A phenylalanine on a helix, in company with two tyrosines, gave an aromatic character to the site considered here, which continued along a loop bearing a pair of prolines and onto a strand. The site belonged to an antibiotic biosynthesis monooxygenase from Hyphomonadaceae, and the binder was a nanobody. All structures and binding changes were computed, and none was checked by experiment.

Target sequence: MLHVYAKITPKPEHYEHAKSAVEAIVPATVKETGCARFEFFTDPNSTTLHLVETWTDQTALDAHYAQPYTKKVFAAYQDWLAKPPEVQTMTRLA

Starting nanobody: QVQLVESGGGLVQAGGSLRLSCAASGSISKYDDVGWYRQAPGKQRELVAAIVVEVFTYYADSVKGRFTLSRDNAKNTVYLQMNSLKPEDTAVYYCNVRQGRSYWGQGTQVTVSS

Predicted starting complex, target first:
Amino acid sequence: MLHVYAKITPKPEHYEHAKSAVEAIVPATVKETGCARFEFFTDPNSTTLHLVETWTDQTALDAHYAQPYTKKVFAAYQDWLAKPPEVQTMTRLA
Amino acid sequence: QVQLVESGGGLVQAGGSLRLSCAASGSISKYDDVGWYRQAPGKQRELVAAIVVEVFTYYADSVKGRFTLSRDNAKNTVYLQMNSLKPEDTAVYYCNVRQGRSYWGQGTQVTVSS
Repeated sequence: MLHVYAKITPKPEHYEHAKSAVEAIVPATVKETGCARFEFFTDPNSTTLHLVETWTDQTALDAHYAQPYTKKVFAAYQDWLAKPPEVQTMTRLA
Repeated sequence: QVQLVESGGGLVQAGGSLRLSCAASGSISKYDDVGWYRQAPGKQRELVAAIVVEVFTYYADSVKGRFTLSRDNAKNTVYLQMNSLKPEDTAVYYCNVRQGRSYWGQGTQVTVSS
């Protein structure tokens, strides 16, 4: 199992754009082969966005990154983020 | 531990171009981020460009449209093509890879004269 955490820091004026773009792809993403978990969160002050993901392997994650709808989010994020997405691969401890 | 060696820096006139290279001692494809930072005298180190999870390329607003980040995983090398250089681009440029911990090169000087 491959576990991924992503922190997304939009420019303040683009927070709702960045949020809506990922919300729109969740239904399709959770149906992807090898998607065990794809959960999308915000912080209490609605300033940063967070993804907690589980994929069966790297091939499944690579297929997700190749989806047209994922590419559209990445393209839009080029103009909306205050800093690069902070993506961390993780190993389960418990 | 990966080792990173930058090259391609130098002195160039404003409006000119440079191509920076960063040779890694091992695979760069295993890292979550690969990219370039820069530090001008008296300033904090700032992100210039990064490839995140192999598929997302980020550019600082000050370099968008002028700089292009690329990589060659077979050669374990990261490139920064810098076009339309300005005096404000004068800095030491550092290659970086990150997976939890960051690894840095020694830096290469870029000097843009007016």

Residues are numbered sequentially along each chain, without an antibody scheme. The starting binder laid its CDR2 against the target's helical Y65, F74, Y77 and Q78, the loop from A82 to P85, and the strand residue V87. Each mutant was made from the running best and compared with it.

The first mutant combined F56→W in CDR2 with G100→Y in CDR3. F56 had packed against the target's F74, Y77, Q78 and P85, while G100 only grazed target Q88. Carrying both substitutions, the binder was predicted to attach far less firmly. No reliable pose emerged. The larger indole may have been hard to accommodate, but its effect could not be separated from that of the tyrosine.

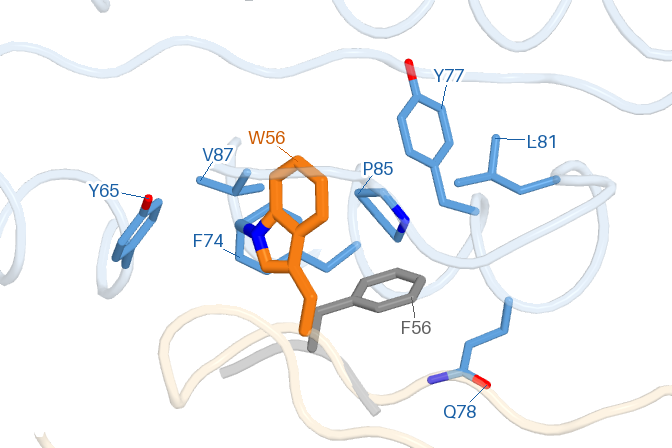
F56→W beside target F74, Y77, Q78 and P85, with the old side chain gray, the new one orange and target residues blue. Here and below, any dashes link polar atoms that lie close in one sampled model; the description keeps to bonds found in a majority of the models.

Y58→W replaced a CDR2 tyrosine that lay on the target's K83 and P84 and hydrogen-bonded to the backbone of target A82. Predicted binding improved, and this mutant became the running best. The tryptophan kept the packing without that hydrogen bond, and the binder's D32 gained contact with target Q88. A broader ring probably covered the proline and the lysine's hydrocarbon stem more effectively.

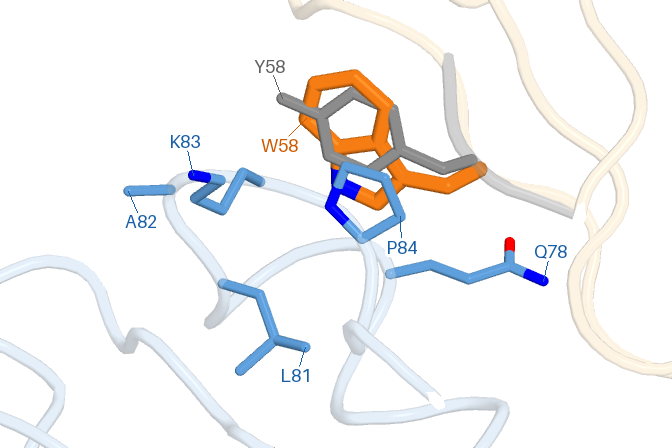
Y58→W with the target's A82, K83 and P84.

W58→D came with R98→L, exchanging the ring on the target's K83 and P84 and a CDR3 residue that hydrogen-bonded to the backbone of target V87. The computed verdict was strongly detrimental. The model found no convincing placement for the binder. Aspartate offers little surface for covering a proline, and leucine has no side-chain hydrogen-bond donor, so either could have contributed.

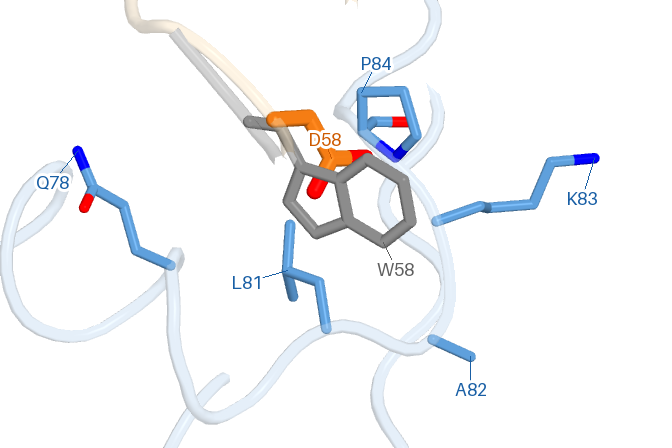
W58→D, overlaid on the earlier design's pose, near target K83 and P84.

Y31→R in CDR1 was paired with V53→S in CDR2. Y31 had no consistent partner, whereas V53 packed on the target's Y65 and V87. With these changes the binder was expected to hold more firmly, and both were carried forward. R31 lay against target Q58 and formed a salt bridge with target D62, while S53 retained contact only with Y65. The binder's D32 left target V87 and Q88, and its E54 now sat near the similarly charged D62. The salt bridge was a plausible source of the gain, although neither substitution was tested alone.

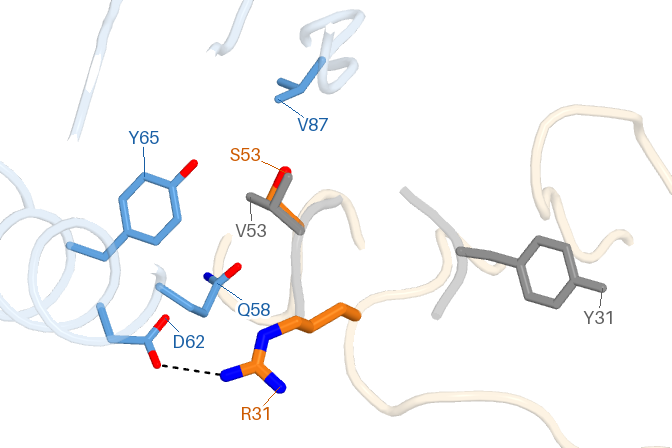
Y31→R and V53→S with target Q58, D62, Y65 and V87.

G100→R put a long, positive side chain at a CDR3 position with no steady hold on the target. Modelled binding remained comparable, and the running best was unchanged. The arginine found no lasting partner either, which probably explained its lack of effect.

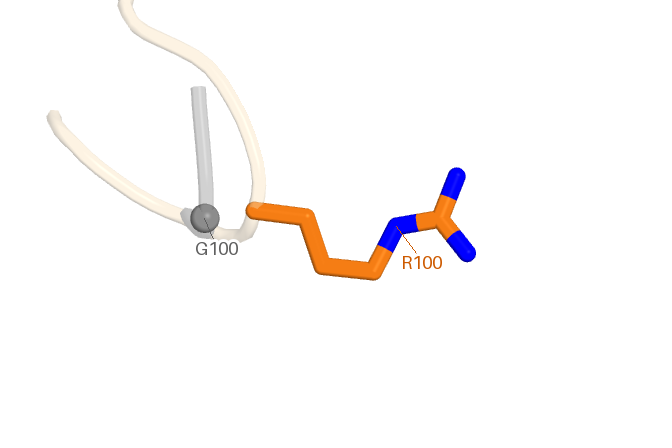
G100→R, with no target residue close enough to be drawn.

V52→I and F56→I altered two CDR2 residues, the first resting on target V87 and the second among target F74, Y77, Q78 and P85. The prediction judged the pair detrimental. I52 added contact with target P84, but I56 reached only F74 and P85. The branched side chain apparently filled less of the space than the phenyl ring had, and the extra contact at 52 did not seem to compensate.

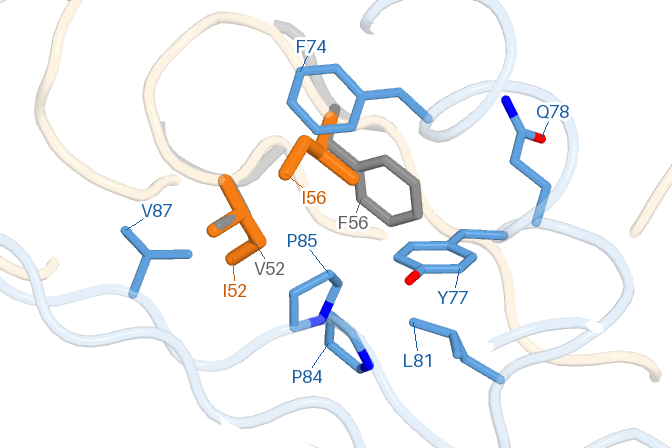
V52→I and F56→I among target F74, Y77, Q78, P84, P85 and V87.

V55→L, at a CDR2 valine touching the target's Y65 and F74, was combined with F56→Y at the neighboring ring between target F74, Y77, Q78 and P85. This mutant was predicted to attach much less firmly. Y56 hydrogen-bonded to the backbone of target Y77 and Q78 and packed on F74, Y77, P84 and P85. However, L55 lost F74, and the binder's V52 lost target V87. The new hydrogen bonds may have come at the price of nonpolar fit.

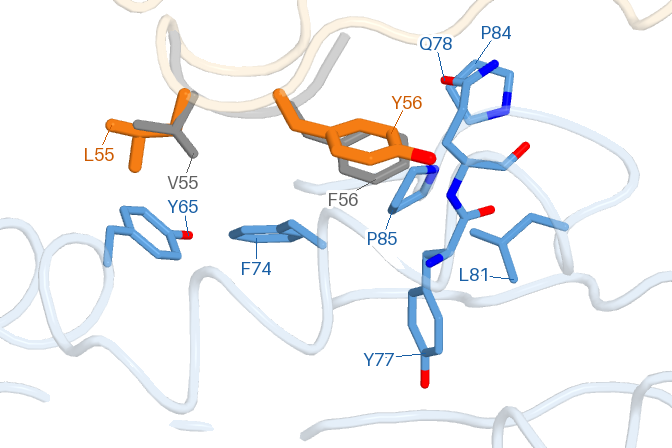
V55→L and F56→Y near target Y65, F74, Y77 and Q78.

S53→H and F56→R replaced the serine against target Y65 and the ring against target F74, Y77, Q78 and P85. Computed binding deteriorated sharply. No dependable pose was obtained. A charged guanidinium seemed ill suited to those largely nonpolar surroundings, though the histidine might also have interfered.

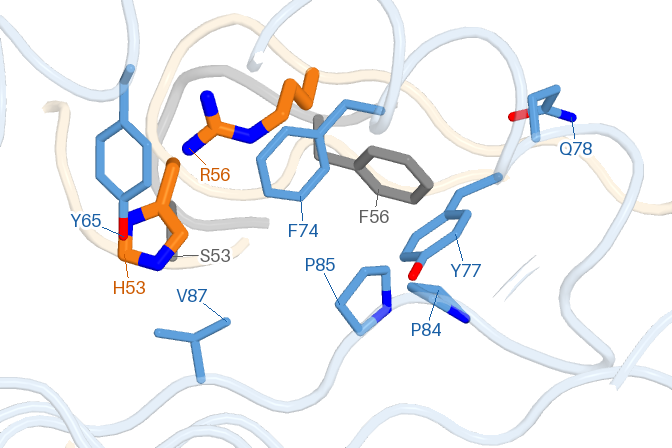
S53→H and F56→R with target Y65, F74, Y77 and P85.

S53→D and V55→I changed two residues that touched the target's Y65, the valine also meeting target F74. The modelled effect was severely detrimental. Yet D53 hydrogen-bonded to Y65, I55 kept both aromatic partners, and the binder's E54 was no longer near target D62. These contacts did not explain the loss, although stripping water from a carboxylate can be costly.

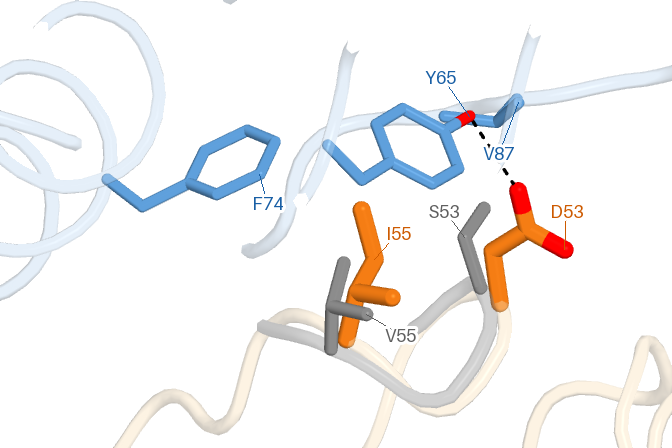
S53→D and V55→I beside target Y65, F74 and V87.

F56→R was then made alone, at the ring that met the target's F74, Y77, Q78 and P85. Carrying it, the binder was expected to attach far less firmly. Again the model could not settle on a complex. Arginine here was thus sufficient for the loss without the histidine, probably because it replaced a fitted hydrophobic ring with a flexible, charged chain.

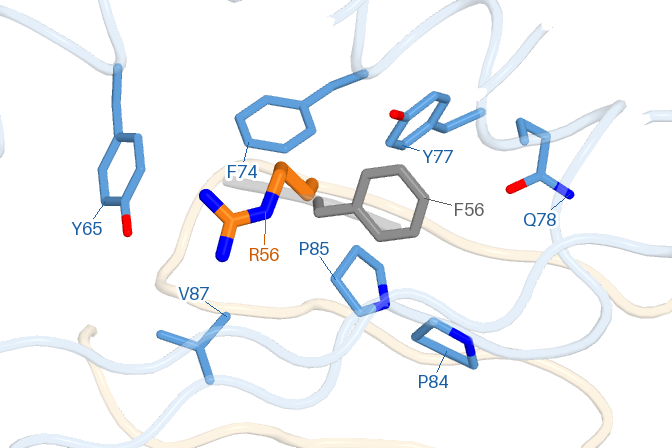
F56→R among target F74, Y77, Q78 and P85.

V52→E and V55→L exchanged the valine on target V87 and the valine on target Y65 and F74. Predicted binding deteriorated greatly. E52 lay on the target's P84 and P85 instead of V87, and L55 again missed F74. The binder's F56 picked up P84 and its E54 no longer neighbored target D62. A charge against prolines and a poorly fitting leucine were both plausible causes.

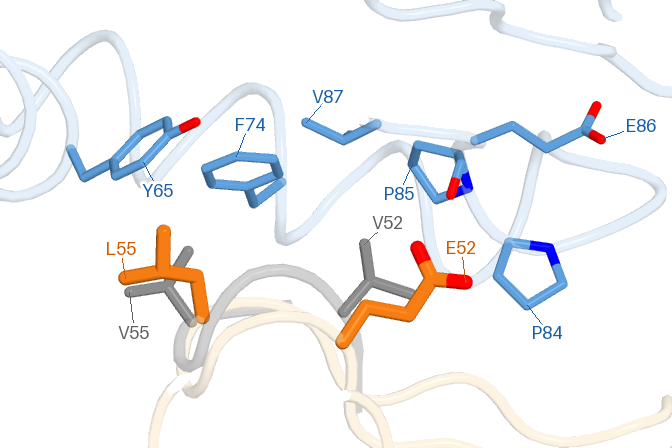
V52→E and V55→L with target Y65, F74, P84, P85 and V87.

T57→D and W58→F altered adjacent CDR2 positions. The backbone of T57 hydrogen-bonded to target Q78, and W58, in the current running best, covered target A82, K83 and P84 while hydrogen-bonding to the backbone of target L81. The computed verdict was heavily detrimental. No trustworthy pose remained. Phenylalanine lacks the hydrogen-bond donor of both tyrosine and tryptophan, which may have mattered, but the added negative charge could equally have been responsible.

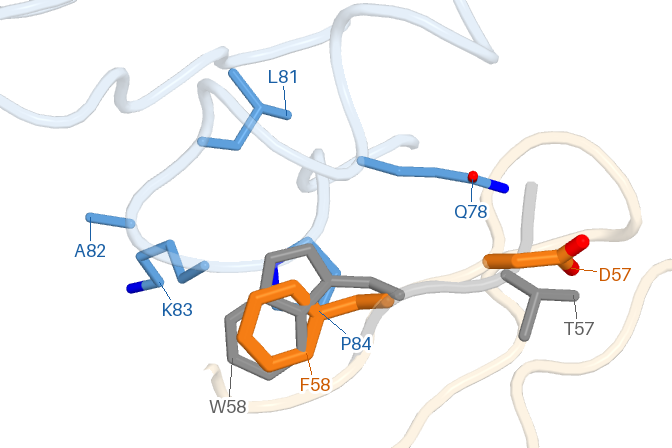
T57→D and W58→F, overlaid on the earlier design's pose, near target Q78, L81, K83 and P84.

V52→A shortened the residue on target V87, while S53→T added a methyl group to the one on target Y65. The binder bearing both was predicted to hold much less firmly. A52 merely brushed the target's P84 and P85, T53 lay on P85 and V87 instead of Y65, and the binder's F56 gained target L81. The contacts suggested that CDR2 had resettled less favorably, perhaps for want of the valine's bulk.

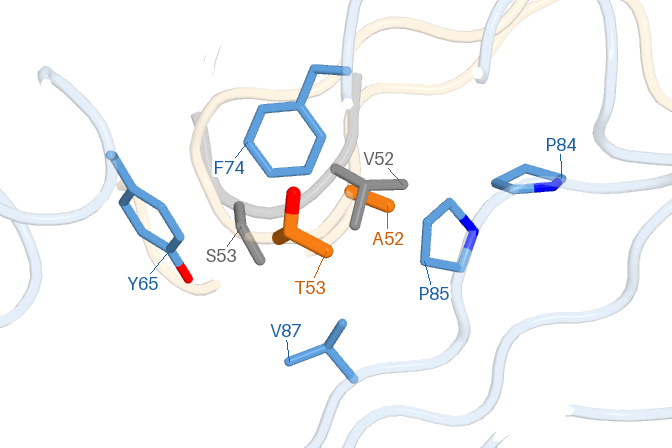
V52→A and S53→T beside target Y65, P84, P85 and V87.

F56→V put a small, branched side chain in place of the ring touching target F74, Y77, Q78 and P85. Modelled binding fell steeply. Valine retained only F74 and P85, and although the binder's V52 gained P85, the backbone of its T57 lost the hydrogen bond to Q78. Hydrophobicity without sufficient reach was apparently not enough.

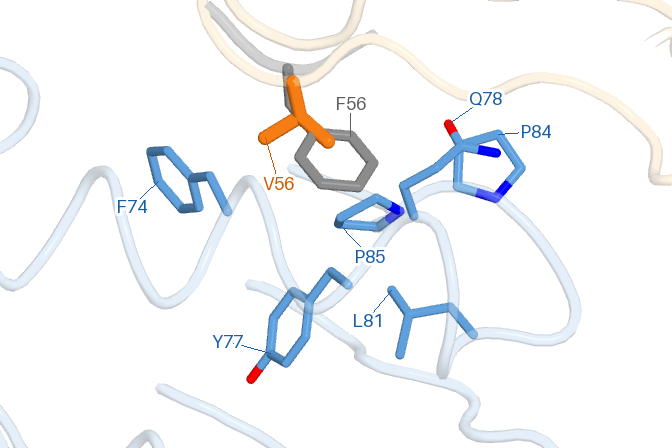
F56→V with target F74, Y77, Q78 and P85.

F56→S placed a small, polar residue against the same four target partners. This variant was assessed computationally as highly detrimental. Serine also touched only the target's F74 and P85, and presumably left much of the ring's space unfilled.

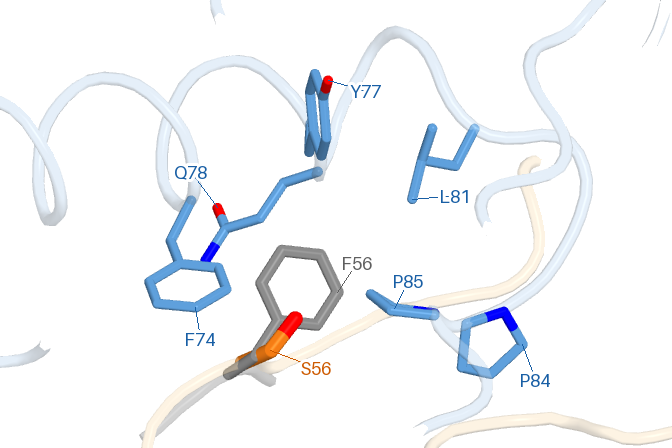
F56→S near target F74, Y77, Q78 and P85.

R31→Y and W58→R replaced the arginine at target Q58 and D62 and the tryptophan along the target's loop from L81 to P84. Carrying the pair, the binder was expected to attach far more weakly. Its position could not be modelled with confidence. Because earlier designs had docked with Y31, suspicion fell more on R58, which traded a broad ring for a positive charge near target K83, though losing the salt bridge probably added to the cost.

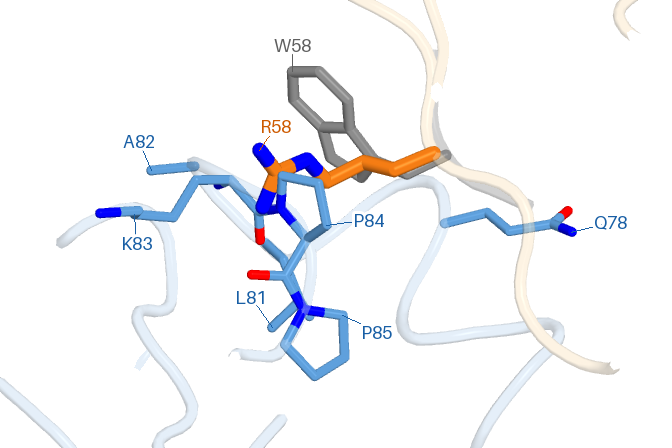
W58→R, overlaid on the earlier design's pose, beside target L81, A82, K83 and P84.

V52→R, made singly, replaced the valine resting on target V87. Computed binding deteriorated. The arginine lay against target P84, with neither a contact to V87 nor a salt bridge. A compact nonpolar group seemed better matched to this patch of valine and prolines.

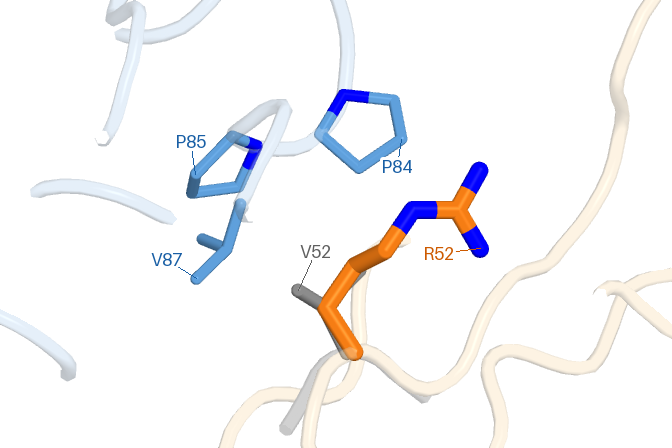
V52→R with target P84, P85 and V87.

F56→L offered a sizable aliphatic side chain to the target's F74, Y77, Q78 and P85. The predicted verdict was detrimental, though less so than for valine or serine. Leucine kept F74 and P85, and the binder's V52 gained target P84. Its bulk probably made up part of the deficit, but like the other smaller residues it did not reach Y77 or Q78.

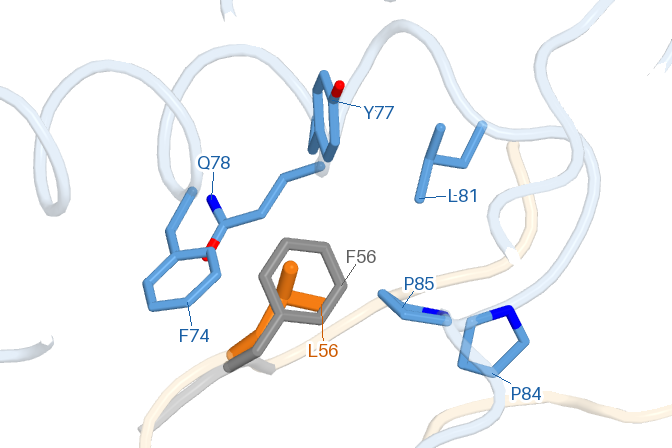
F56→L among target F74, Y77, Q78 and P85.

E54→G in CDR2 was combined with G100→R in CDR3. E54 had lain near the target's D62, acid facing acid, and G100 had no regular partner. With both substitutions the binder was predicted to attach more firmly, and the mutant became the running best. Neither new residue made a steady contact. The binder's F56 gained target L81, while its R31 lost target Q58 but kept the salt bridge. Since G100→R alone had made little difference, the gain most likely came from E54→G, through relief of repulsion or a more pliable loop.

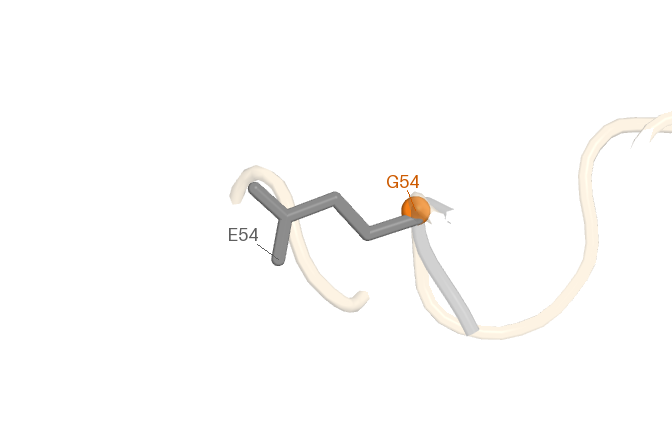
E54→G, with no target residue near enough to be shown.

That mutant was the best design overall, and its predicted binding was far better than that of the starting nanobody. It carried Y31→R, V53→S, E54→G, Y58→W and G100→R, and its interface was modelled with confidence.

Final nanobody: QVQLVESGGGLVQAGGSLRLSCAASGSISKRDDVGWYRQAPGKQRELVAAIVSGVFTWYADSVKGRFTLSRDNAKNTVYLQMNSLKPEDTAVYYCNVRQRRSYWGQGTQVTVSS

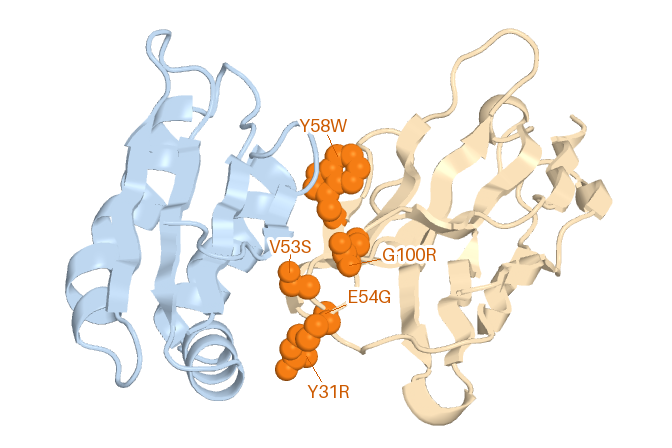
The whole final complex, with the target pale blue, the binder pale orange and side chains that differ from the start as orange spheres.

The predictions favored an interface carried by two aromatic residues of the binder's CDR2. Position 56 called for phenylalanine, fitted among the target's F74, Y77, Q78, L81 and P85; every mutant that replaced it fared worse. Position 58 did best with tryptophan, covering target A82 to P84 and hydrogen-bonding to the backbone of L81. Compact valines were preferred at 52, against target V87, and at 55, against target Y65 and F74, with serine retained at 53, although much of that evidence came from paired substitutions. In the binder's framework, L47 rested on target P84, and D61 and K64 formed salt bridges with target K11 and D79 respectively, none of them tested by substitution.

Near the target's D62, the predictions favored a positive residue at binder position 31 and removal of the acid at 54, whereas arginine at 100 appeared to add little. They counted against charges at 52, 56 or 58, against shrinking the side chain at 56, and against trading nonpolar fit for extra hydrogen bonds.